# Shaping a nanobody interface against zebrafish WDR83

The target is WD repeat domain-containing protein 83 (wdr83) from Danio rerio. The site is made mostly of loops, with a few strand residues, and mixes charged side chains with nonpolar ones.

Target sequence: MAFPQPRPQAPQLPQHLWRTVDCQQGAVRAVRFNADGNYLLTCGSDKSLKLWSVSRGTLLKTYSGHGYEVLDADGSYDNSQLCSCSSDKTVILWDVASGQVTRKLRGHAGKVNCVQFNEEATVMLSGSIDGTVRCWDTRSRRMEPIQILDESQDGISSLKVSEHELLTGSVDGRVRRYDLRMGQLQVDYIGSPITCVCFSRDGQCTLSSSLDSTVRLLDKSTGEMLGEYSGHVNKGYKLDCCLTDKDTHVLSCSEDGHVYYWDLVEGSLTLKLPVGKAVVQSLSFHPTEPRLLTSMEGRVQVWGAEPEDAAENES

Starting nanobody (VHH): QVQLVETGGGLVQPGGSLRLSCTASGFTFSTYAMNWVRQAPGKGLEWLSGISSGGSYTSYADSVKGRFTISRDNAKNTLYLQMNSLQPDDTAVYFCARSEWYGDSHLGYFDYWGQGTQVTVSS

Computed backbone of the complex, before any changes:
């Protein structure tokens, strides 16, 4: 018996509300999935970092140690460590299980906007309004950075690490891609302050959002603009953008209380997801599933591709 | 203590030019965005211009585009506003103001303000 040929299916997009979490952290400046997508991190204006179960929506642990707002966080691949950064100009490395501060790293001259582990969690990378990216050895007792990248002419707003590459976005309107093994740097000029950068899942493209209310997709190797996505509002906030789990759509936060979805290839608006009546400041897309986190004020929401009752019945 | 002190105001004839300065102390100037705001007699506050912490990005209100130029010298902790082609409706008290992001036209986001300097444009 021959199998029928499958018809192309429209990608399933997370548009159905599964959970609302009142985080009790003041404004949530960033929301992040962990590496496996089973946990989420919330970065509070009340100086706290919290870890939650995605499926249950329950608080697992609170991490207290920053002196001002927590602006970003990341979890290590093995779920043993967290890193976070703050307006207090520090980066903190946490032990997940104990909740204790392993290291509190100083050196940035201004607030630290972004932080991420490399894939092996041997290095933390942090970017600051002081215009530097700093690289910190997670295994060493040294409190000094192992490298300082000072190419940017203004503040760093976003960074992402993939294998041996570091992608940064700056207020100077430039996206920078460092090849950390070869010591090479490529610069793409966008012309408006960058708010968020990321790699495509296949690693061939970069995505950037900027304060001209535009998200741009560039070919990584040539710098050629492959797509341009607009219609949302991004004029005064550090808003997140991303790609879906299968690189089918581009997403952006918006100051109008929506998350915008565009078809990657056609550039057409596919969905304008109403999150609420305030600025949608942060989003995070699940690594492998059509699941989205959003933050708006002190509230985090989890979105799925099907109504929750239908998803729970599918096993 | 955070302080912002404006200087360079005064009386000027229509079509004239002035350069305002704002000297900052008590904080790391190079890690904050800076703004100019004015208040004309009997009027509300009007945001004029903003500049990012590194100076690489500037923005202007439509009312002053092409006539005013914002700049900063981070080594001297000083913000500047070059004002050209001044007209009588530019008469106001001019303030510098600090913000945590690049030049933001939302006045409620400015956490520290100077005392202001008077600019009068009249014949």
């Amino acid at each position: 018996m021959a199998f029928p040929q499958p018809r192309p299916q429209a990608p399933q997009l997370p548009q159905h509300l599964w959970r609302t979490v009142d985080c009790q952290q003041g404004a949530v400046r960033a929301v992040r999935f962990n590496a496996d997508g089973n946990y989420l991190l919330t970065c509070g204006s009340d100086k706290s970092l919290k870890l939650w179960s995605v499926s249950r929506g329950t608080l697992l642990k609170t991490y207290s140690g920053h002196g001002y707002e927590v602006l970003d966080a990341d979890g290590s691949y093995d779920n043993s460590q967290l890193c976070s950064c703050s307006s207090d100009k520090t980066v903190i490395l946490w032990d997940v299980a104990s909740g204790q501060v392993t290291r509190k790293l100083r050196g940035h001259a201004g607030k630290v906007n972004c932080v991420q582990f490399n894939e092996e969690a041997t290095v933390m990378l942090s970017g600051s309004i002081d215009g530097t990216v700093r690289c910190w050895d997670t295994r060493s007792r040294r409190m000094e950075p192992i490298q300082i990248l000072d190419e940017s002419q203004d503040g760093i707003s976003s960074l992402k690490v993939s294998e041996h590459e570091l992608l940064t976005g700056s207020v100077d309107g430039r996206v920078r891609r460092y090849d950390l093994r070869m010591g090479q740097l490529q610069v793409d000029y966008i012309g408006s302050p960058i708010t968020c950068v990321c790699f495509s899942r296949d690693g061939q493209c970069t995505l950037s959002s900027s304060l001209d209310s535009t998200v741009r997709l560039l070919d990584k190797s040539t710098g050629e603009m492959l797509g341009e996505y607009s219609g949302h509002v991004n004029k005064g906030y550090k808003l997140d953008c991303c790609l879906t789990d299968k690189d089918t759509h581009v997403l952006s936060c918006s100051e109008d209380g929506h998350v915008y979805y565009w078809d990657l290839v056609e550039g057409s608006l596919t969905l304008k997801l109403p999150v609420g009546k305030a600025v949608v400041q942060s989003l995070s897309f699940h690594p492998t599933e059509p699941r989205l986190l959003t933050s708006m004020e002190g509230r985090v929401q989890v979105w799925g591709a099907e109504p929750e009752d239908a998803a729970e019945n599918e096993s | 203590q955070v302080q912002l002190v404006e200087t360079g105001g005064g009386l000027v004839q229509p079509g004239g030019s002035l350069r305002l300065s704002c000297t900052a102390s008590g904080f790391t100037f190079s890690t904050y965005a800076m703004n100019w705001v004015r208040q004309a007699p009997g009027k509300g506050l009007e945001w004029l211009s903003g500049i990012s912490s590194g100076g690489s990005y500037t923005s202007y209100a439509d009312s002053v585009k092409g006539r005013f130029t914002i700049s900063r010298d981070n080594a001297k902790n000083t913000l500047y506003l070059q004002m050209n082609s001044l007209q009588p409706d530019d008469t106001a008290v001019y303030f510098c103001a600090r913000s945590e992001w690049y030049g933001d036209s939302h006045l409620g986001y400015f956490d520290y303000w100077g005392q202001g300097t008077q600019v009068t444009v009249s014949s």

Numbering is sequential along each chain and follows no antibody scheme. All structures and binding changes here come from computational predictions of each variant's interface, and none is measured.

## CDR1 and the front of CDR3

Trial 1, T31E/A33W/E100G, is strongly disfavored by the calculation relative to the start. Binder Thr31 rests against target Ala109, Gly110, Ile129 and Asp130. Glutamate keeps only Ile129 of these and adds Lys111, while Gly100 gives up a backbone hydrogen bond to that lysine. The new Trp33 reaches target Val171, Pro193 and Leu211, but binder Tyr102 already occupies that patch and loses Leu211, so the two rings may compete. The starting design stays.

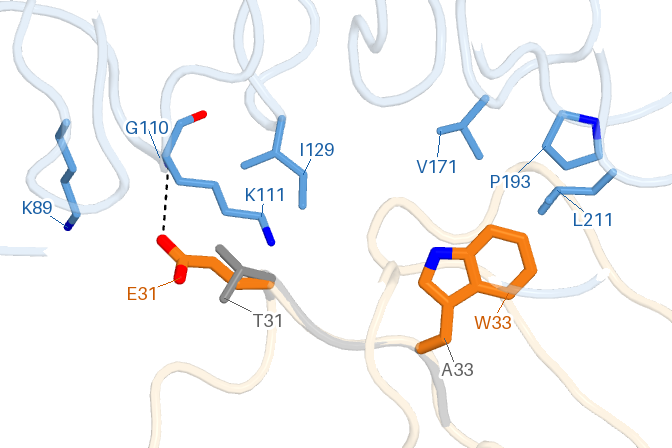
T31E/A33W with the old binder laid onto the new pose, old side chains in gray, new ones in orange, and target residues including Lys111, Ile129 and Val171 in blue. Each close-up shows one of several predicted models, with close polar atoms joined by dashes; the text follows the consensus of the predictions, so the two can differ.

Trial 2, A33W/E100P/W101D/Y102E/G103W, is expected to be a stronger binder and becomes the best design so far. Where binder Gly103 has no stable contact, tryptophan lies against target Ser157, Val171, Thr195, Leu211, Tyr237 and Lys238, a broad surface suited to a large ring. Binder Glu102 forms a salt bridge with target Lys111, and Trp33 meets target Val171. The pose shifts, bringing binder Ser53 onto Ile129 and Tyr57 onto Leu211, while binder Tyr109 leaves Tyr237. Burial and charge pairing plausibly both help, but the five replacements share the credit.

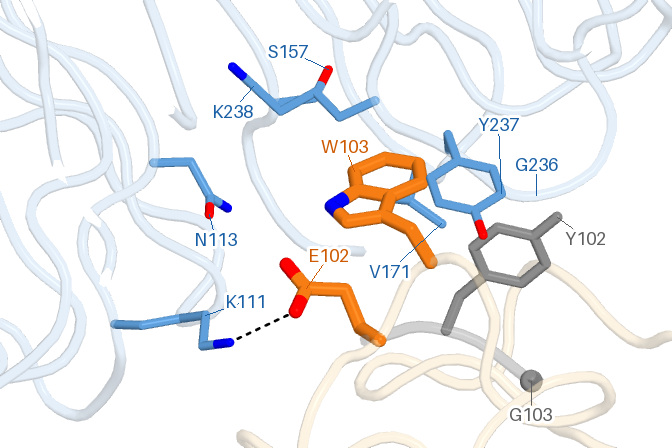
G103W/Y102E with the old binder laid onto the new pose, beside target Lys111, Ser157, Val171, Tyr237 and Lys238.

## The back of CDR3 and the CDR2 turn

In trial 3, Y109T leaves predicted binding about the same and is not kept. Neither side chain holds a contact with the target in this pose.

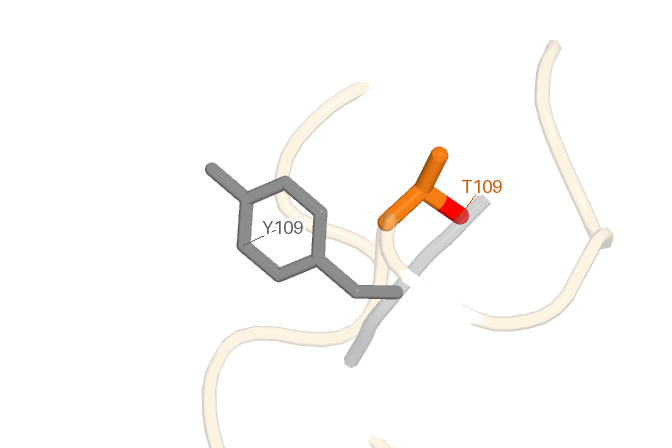
Y109T, with no target residue near enough to draw.

Trial 4, S59Y/D104E/S105L/Y109S, is neither favored nor disfavored by the calculation, so it is set aside. Binder Glu104 keeps aspartate's backbone hydrogen bond to target Gly236 and, being longer, adds a salt bridge to Arg29 and packing against Tyr237. Binder Trp103, however, loses Ser157 and Val171, which may cancel the benefit. The other replacements make no lasting contact.

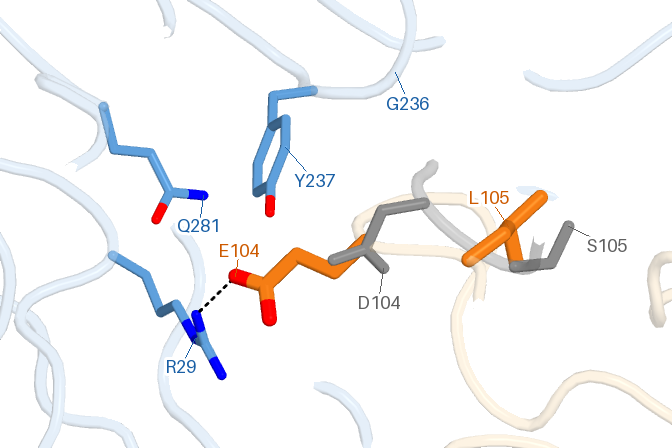
D104E/S105L beside target Arg29, Gly236, Tyr237 and Gln281.

Trial 5, S56T/D104E/S105L/Y109S, is slightly favored by the calculation and is carried forward. Binder Glu104 makes the same new contacts, this time without those losses at Trp103. Binder Thr56 retains serine's hydrogen bonds to target Asp154, drops one to the Val171 backbone and adds packing against Gln153. Compared with trial 4, both positions 56 and 59 differ, so threonine alone cannot be credited.

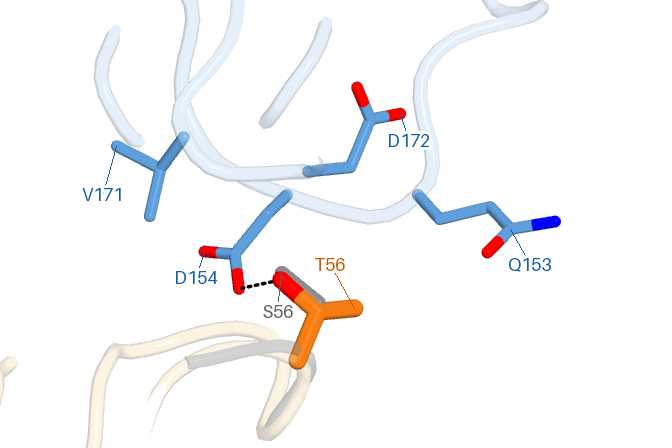
S56T among target Gln153, Asp154, Val171 and Asp172.

## Across CDR2 and CDR3

Trial 6, S53R/Y57I/W103L/E104I, is expected to be a much weaker binder and is discarded. No reliable pose emerges, so only the old contacts offer clues. The binder loses a small hydrogen-bonding partner for target Asp154, the ring on Pro193 and Leu211, the broadly packed tryptophan and the charge paired with Arg29. Any of these could matter.

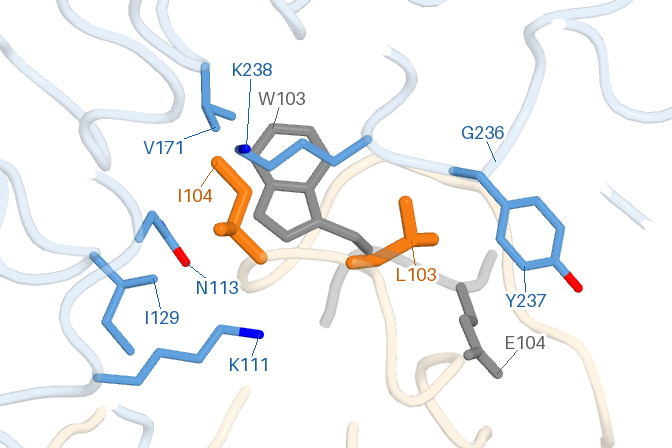
W103L/E104I with target residues including Val171, Gly236, Tyr237 and Lys238.

The calculation slightly favors trial 7, T56S/S59Y/H106P/L107Y, making it the best design so far. Binder Ser56 still bonds to target Asp154, and the other three new residues have no stable contacts. Binder Glu102 loses packing against Lys111, as does Trp103 against Val171, so the contacts do not explain the gain.

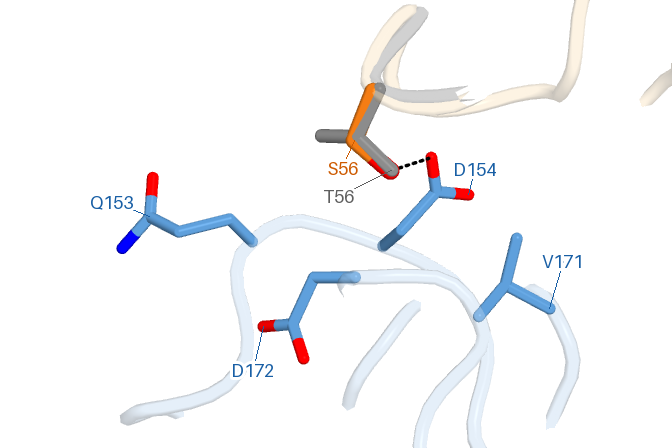
T56S next to target Gln153, Asp154, Val171 and Asp172.

Trial 8, S99L/P106E, makes essentially no difference to predicted binding and is dropped. Binder Leu99 stays clear of the target, and Glu106 only grazes target Tyr237. Binder Trp103 regains Val171 but loses Thr195, Leu211 and Tyr237, suggesting some play in how its ring sits.

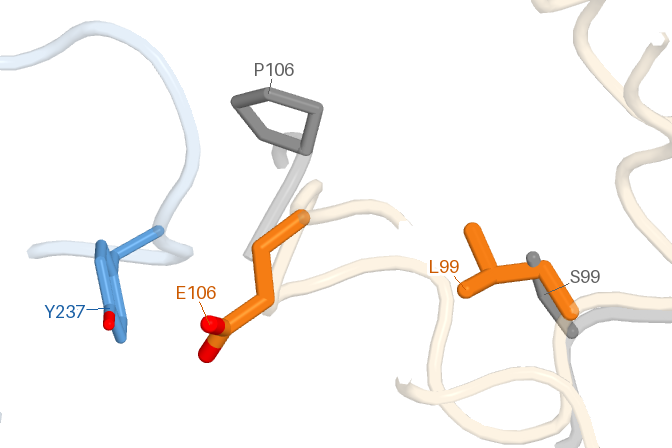
P106E/S99L with target Tyr237.

Trial 9, S99L/L105Y/Y107E, also comes out level in the calculation and is not kept. Binder Tyr105 lies against target Lys235 and Gly236 but lacks leucine's backbone hydrogen bond to Gly236, while positions 99 and 107 remain out of contact. Among other shifts, binder Asp101 gains a salt bridge to target Arg29, and Glu102 loses target Asn113 and Ile129. These exchanges may balance.

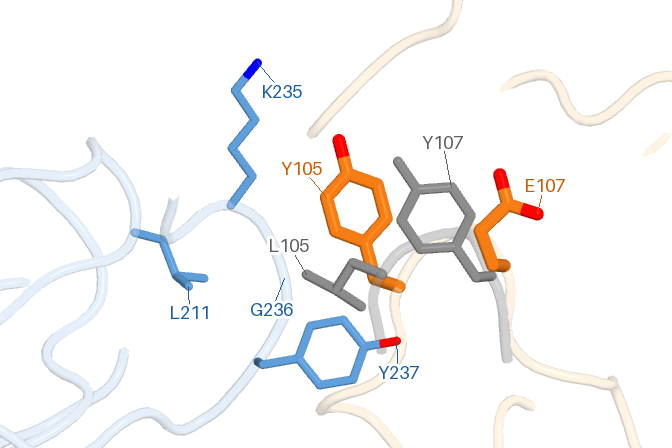
L105Y/Y107E near target Leu211, Lys235, Gly236 and Tyr237.

## Where the three loops meet the target

Trial 10, T31F/S53N/Y57S/W103D, is heavily disfavored by the calculation and is rejected. Its placement is too uncertain to assign contacts. Aspartate at binder position 103 would put a short, charged group where a large ring lay, and Ser57 would leave target Pro193 and Leu211 less covered. Larger residues at 31 and 53 might also crowd the target loop containing Ile129 and Asp130.

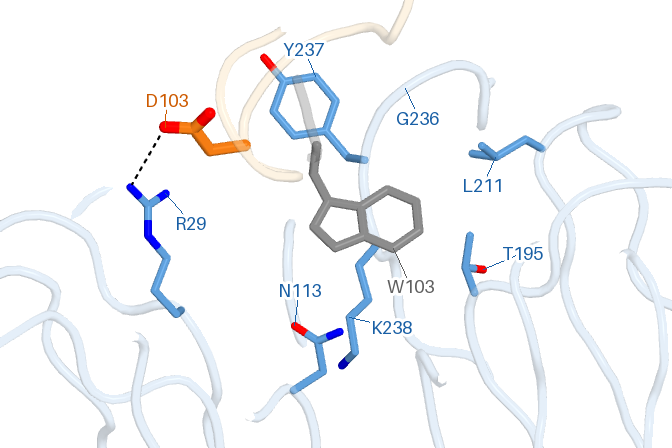
W103D with target residues including Thr195, Leu211, Tyr237 and Lys238.

Trial 11, S30R/S56T/S99L/P106K, is expected to be a slightly stronger binder and is carried forward. Binder Arg30 brushes target Ala109 and Asp130, Lys106 brushes target Tyr237, and Leu99 again makes no stable contact. Binder Thr56 recovers Gln153, Thr31 picks up Ile129, and Trp103 regains Val171. Several small contributions may be adding up.

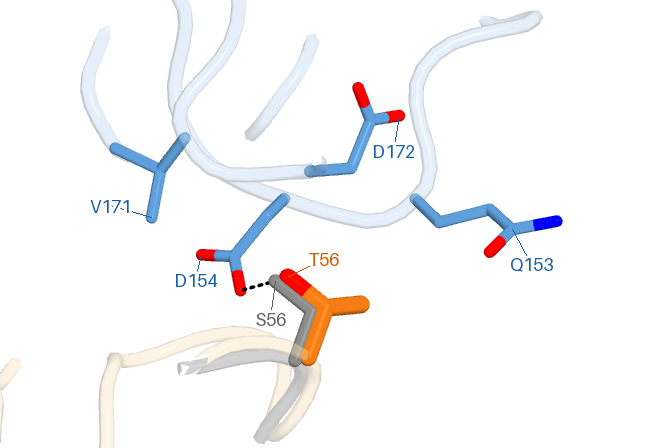
S56T alongside target Gln153, Asp154, Val171 and Asp172.

With W33L/G54Y/Y57R/W103Y, trial 12 is expected to be a far weaker binder, and the best design so far stands. There is no trustworthy pose to inspect. Both replaced tryptophans touched target Val171 and both shrink, while Arg57 brings charge to a nonpolar patch. A bulky residue at binder position 54 might also distort the turn whose backbone bonds to target Asp154. These effects cannot be separated.

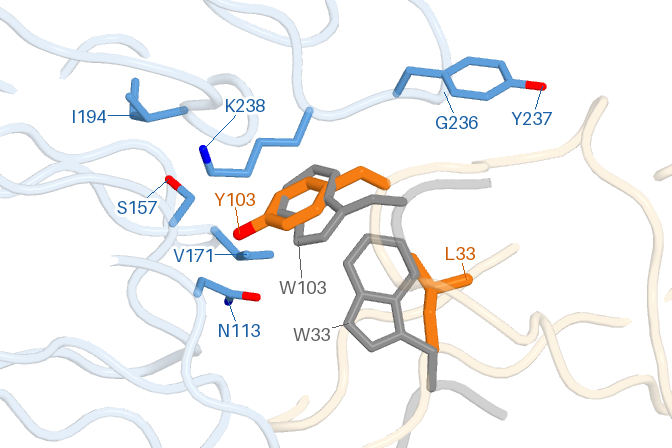
W103Y/W33L with target residues including Ser157, Val171, Tyr237 and Lys238.

## The outer edges of CDR1 and CDR3

Trial 13, T28I/L105M/K106F/Y107S, is favored by a small margin in the calculation and becomes the best design so far. Binder Ile28 settles against target Ala109, which threonine only skims. Flexible Met105 keeps leucine's contact with target Gly236, adds a backbone hydrogen bond to it and reaches Leu211. Binder Phe106 trades lysine's glancing contact with Tyr237 for packing against Gly236, while Ser107 stays clear. The added nonpolar contact may outweigh binder Thr31 losing Ile129.

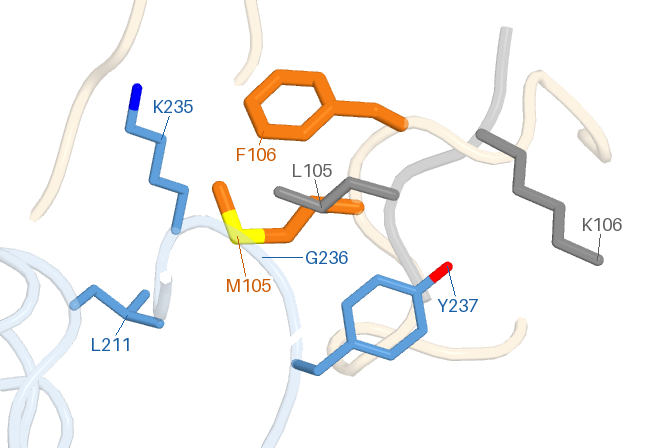
L105M/K106F beside target Leu211, Lys235, Gly236 and Tyr237.

Predicted binding is about unchanged in trial 14, I28T/S109Y, which is not kept. Binder position 28 returns to skimming target Ala109, and 109 remains out of contact. Isoleucine is therefore unlikely to be the main source of the previous gain.

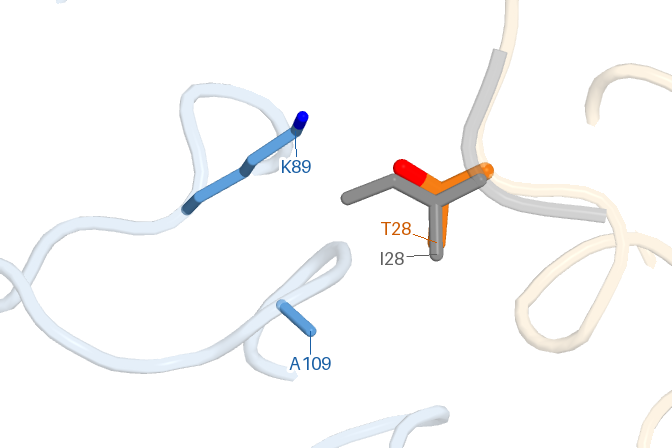
I28T near target Lys89 and Ala109.

The calculation is indifferent to trial 15, S109T, so serine stays. Neither residue engages the target, and binder Met105 loses target Leu211 at no evident cost.

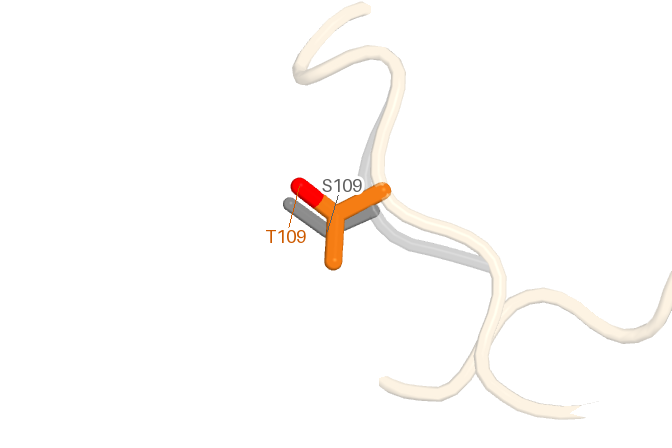
S109T, with no target residue close enough to show.

## The whole interface

The best design overall comes from trial 13. It builds on trials 2, 5, 7 and 11, has a confidently modelled interface, and is expected to be a much stronger binder than the start.

Final sequence: QVQLVETGGGLVQPGGSLRLSCTASGFIFRTYWMNWVRQAPGKGLEWLSGISSGGTYTYYADSVKGRFTISRDNAKNTLYLQMNSLQPDDTAVYFCARLPDEWEMFSGSFDYWGQGTQVTVSS

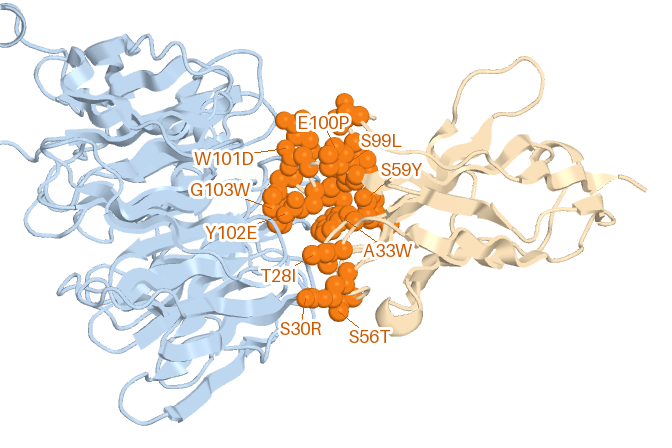
The final complex, with the target in pale blue, the binder in pale orange, and side chains that differ from the start as orange spheres.

The predictions favor an aromatic center flanked by acidic side chains. Binder Trp103 spans the target surface that includes Val171, Leu211 and Tyr237, supported by Trp33 on target Val171 and Tyr57 on target Pro193 and Leu211. Binder Asp101 and Glu102 pair with target Lys111, and Glu104 with target Arg29, although Asp101 also sits near the like charge of target Glu69.

The favored designs also keep small residues at binder positions 52 to 56, hydrogen bonding to target Asp154, with either serine or threonine at 56. At the edges, binder Thr31 covers target Ala109 and Gly110, and nonpolar residues at 105 and 106 suit target Gly236. Binder position 109 accepts tyrosine, serine or threonine with little effect.

The combination to avoid is replacing binder Tyr57 and Trp103 while enlarging position 53 or 54. Every variant that does so is strongly disfavored, though none shows which replacement costs the most.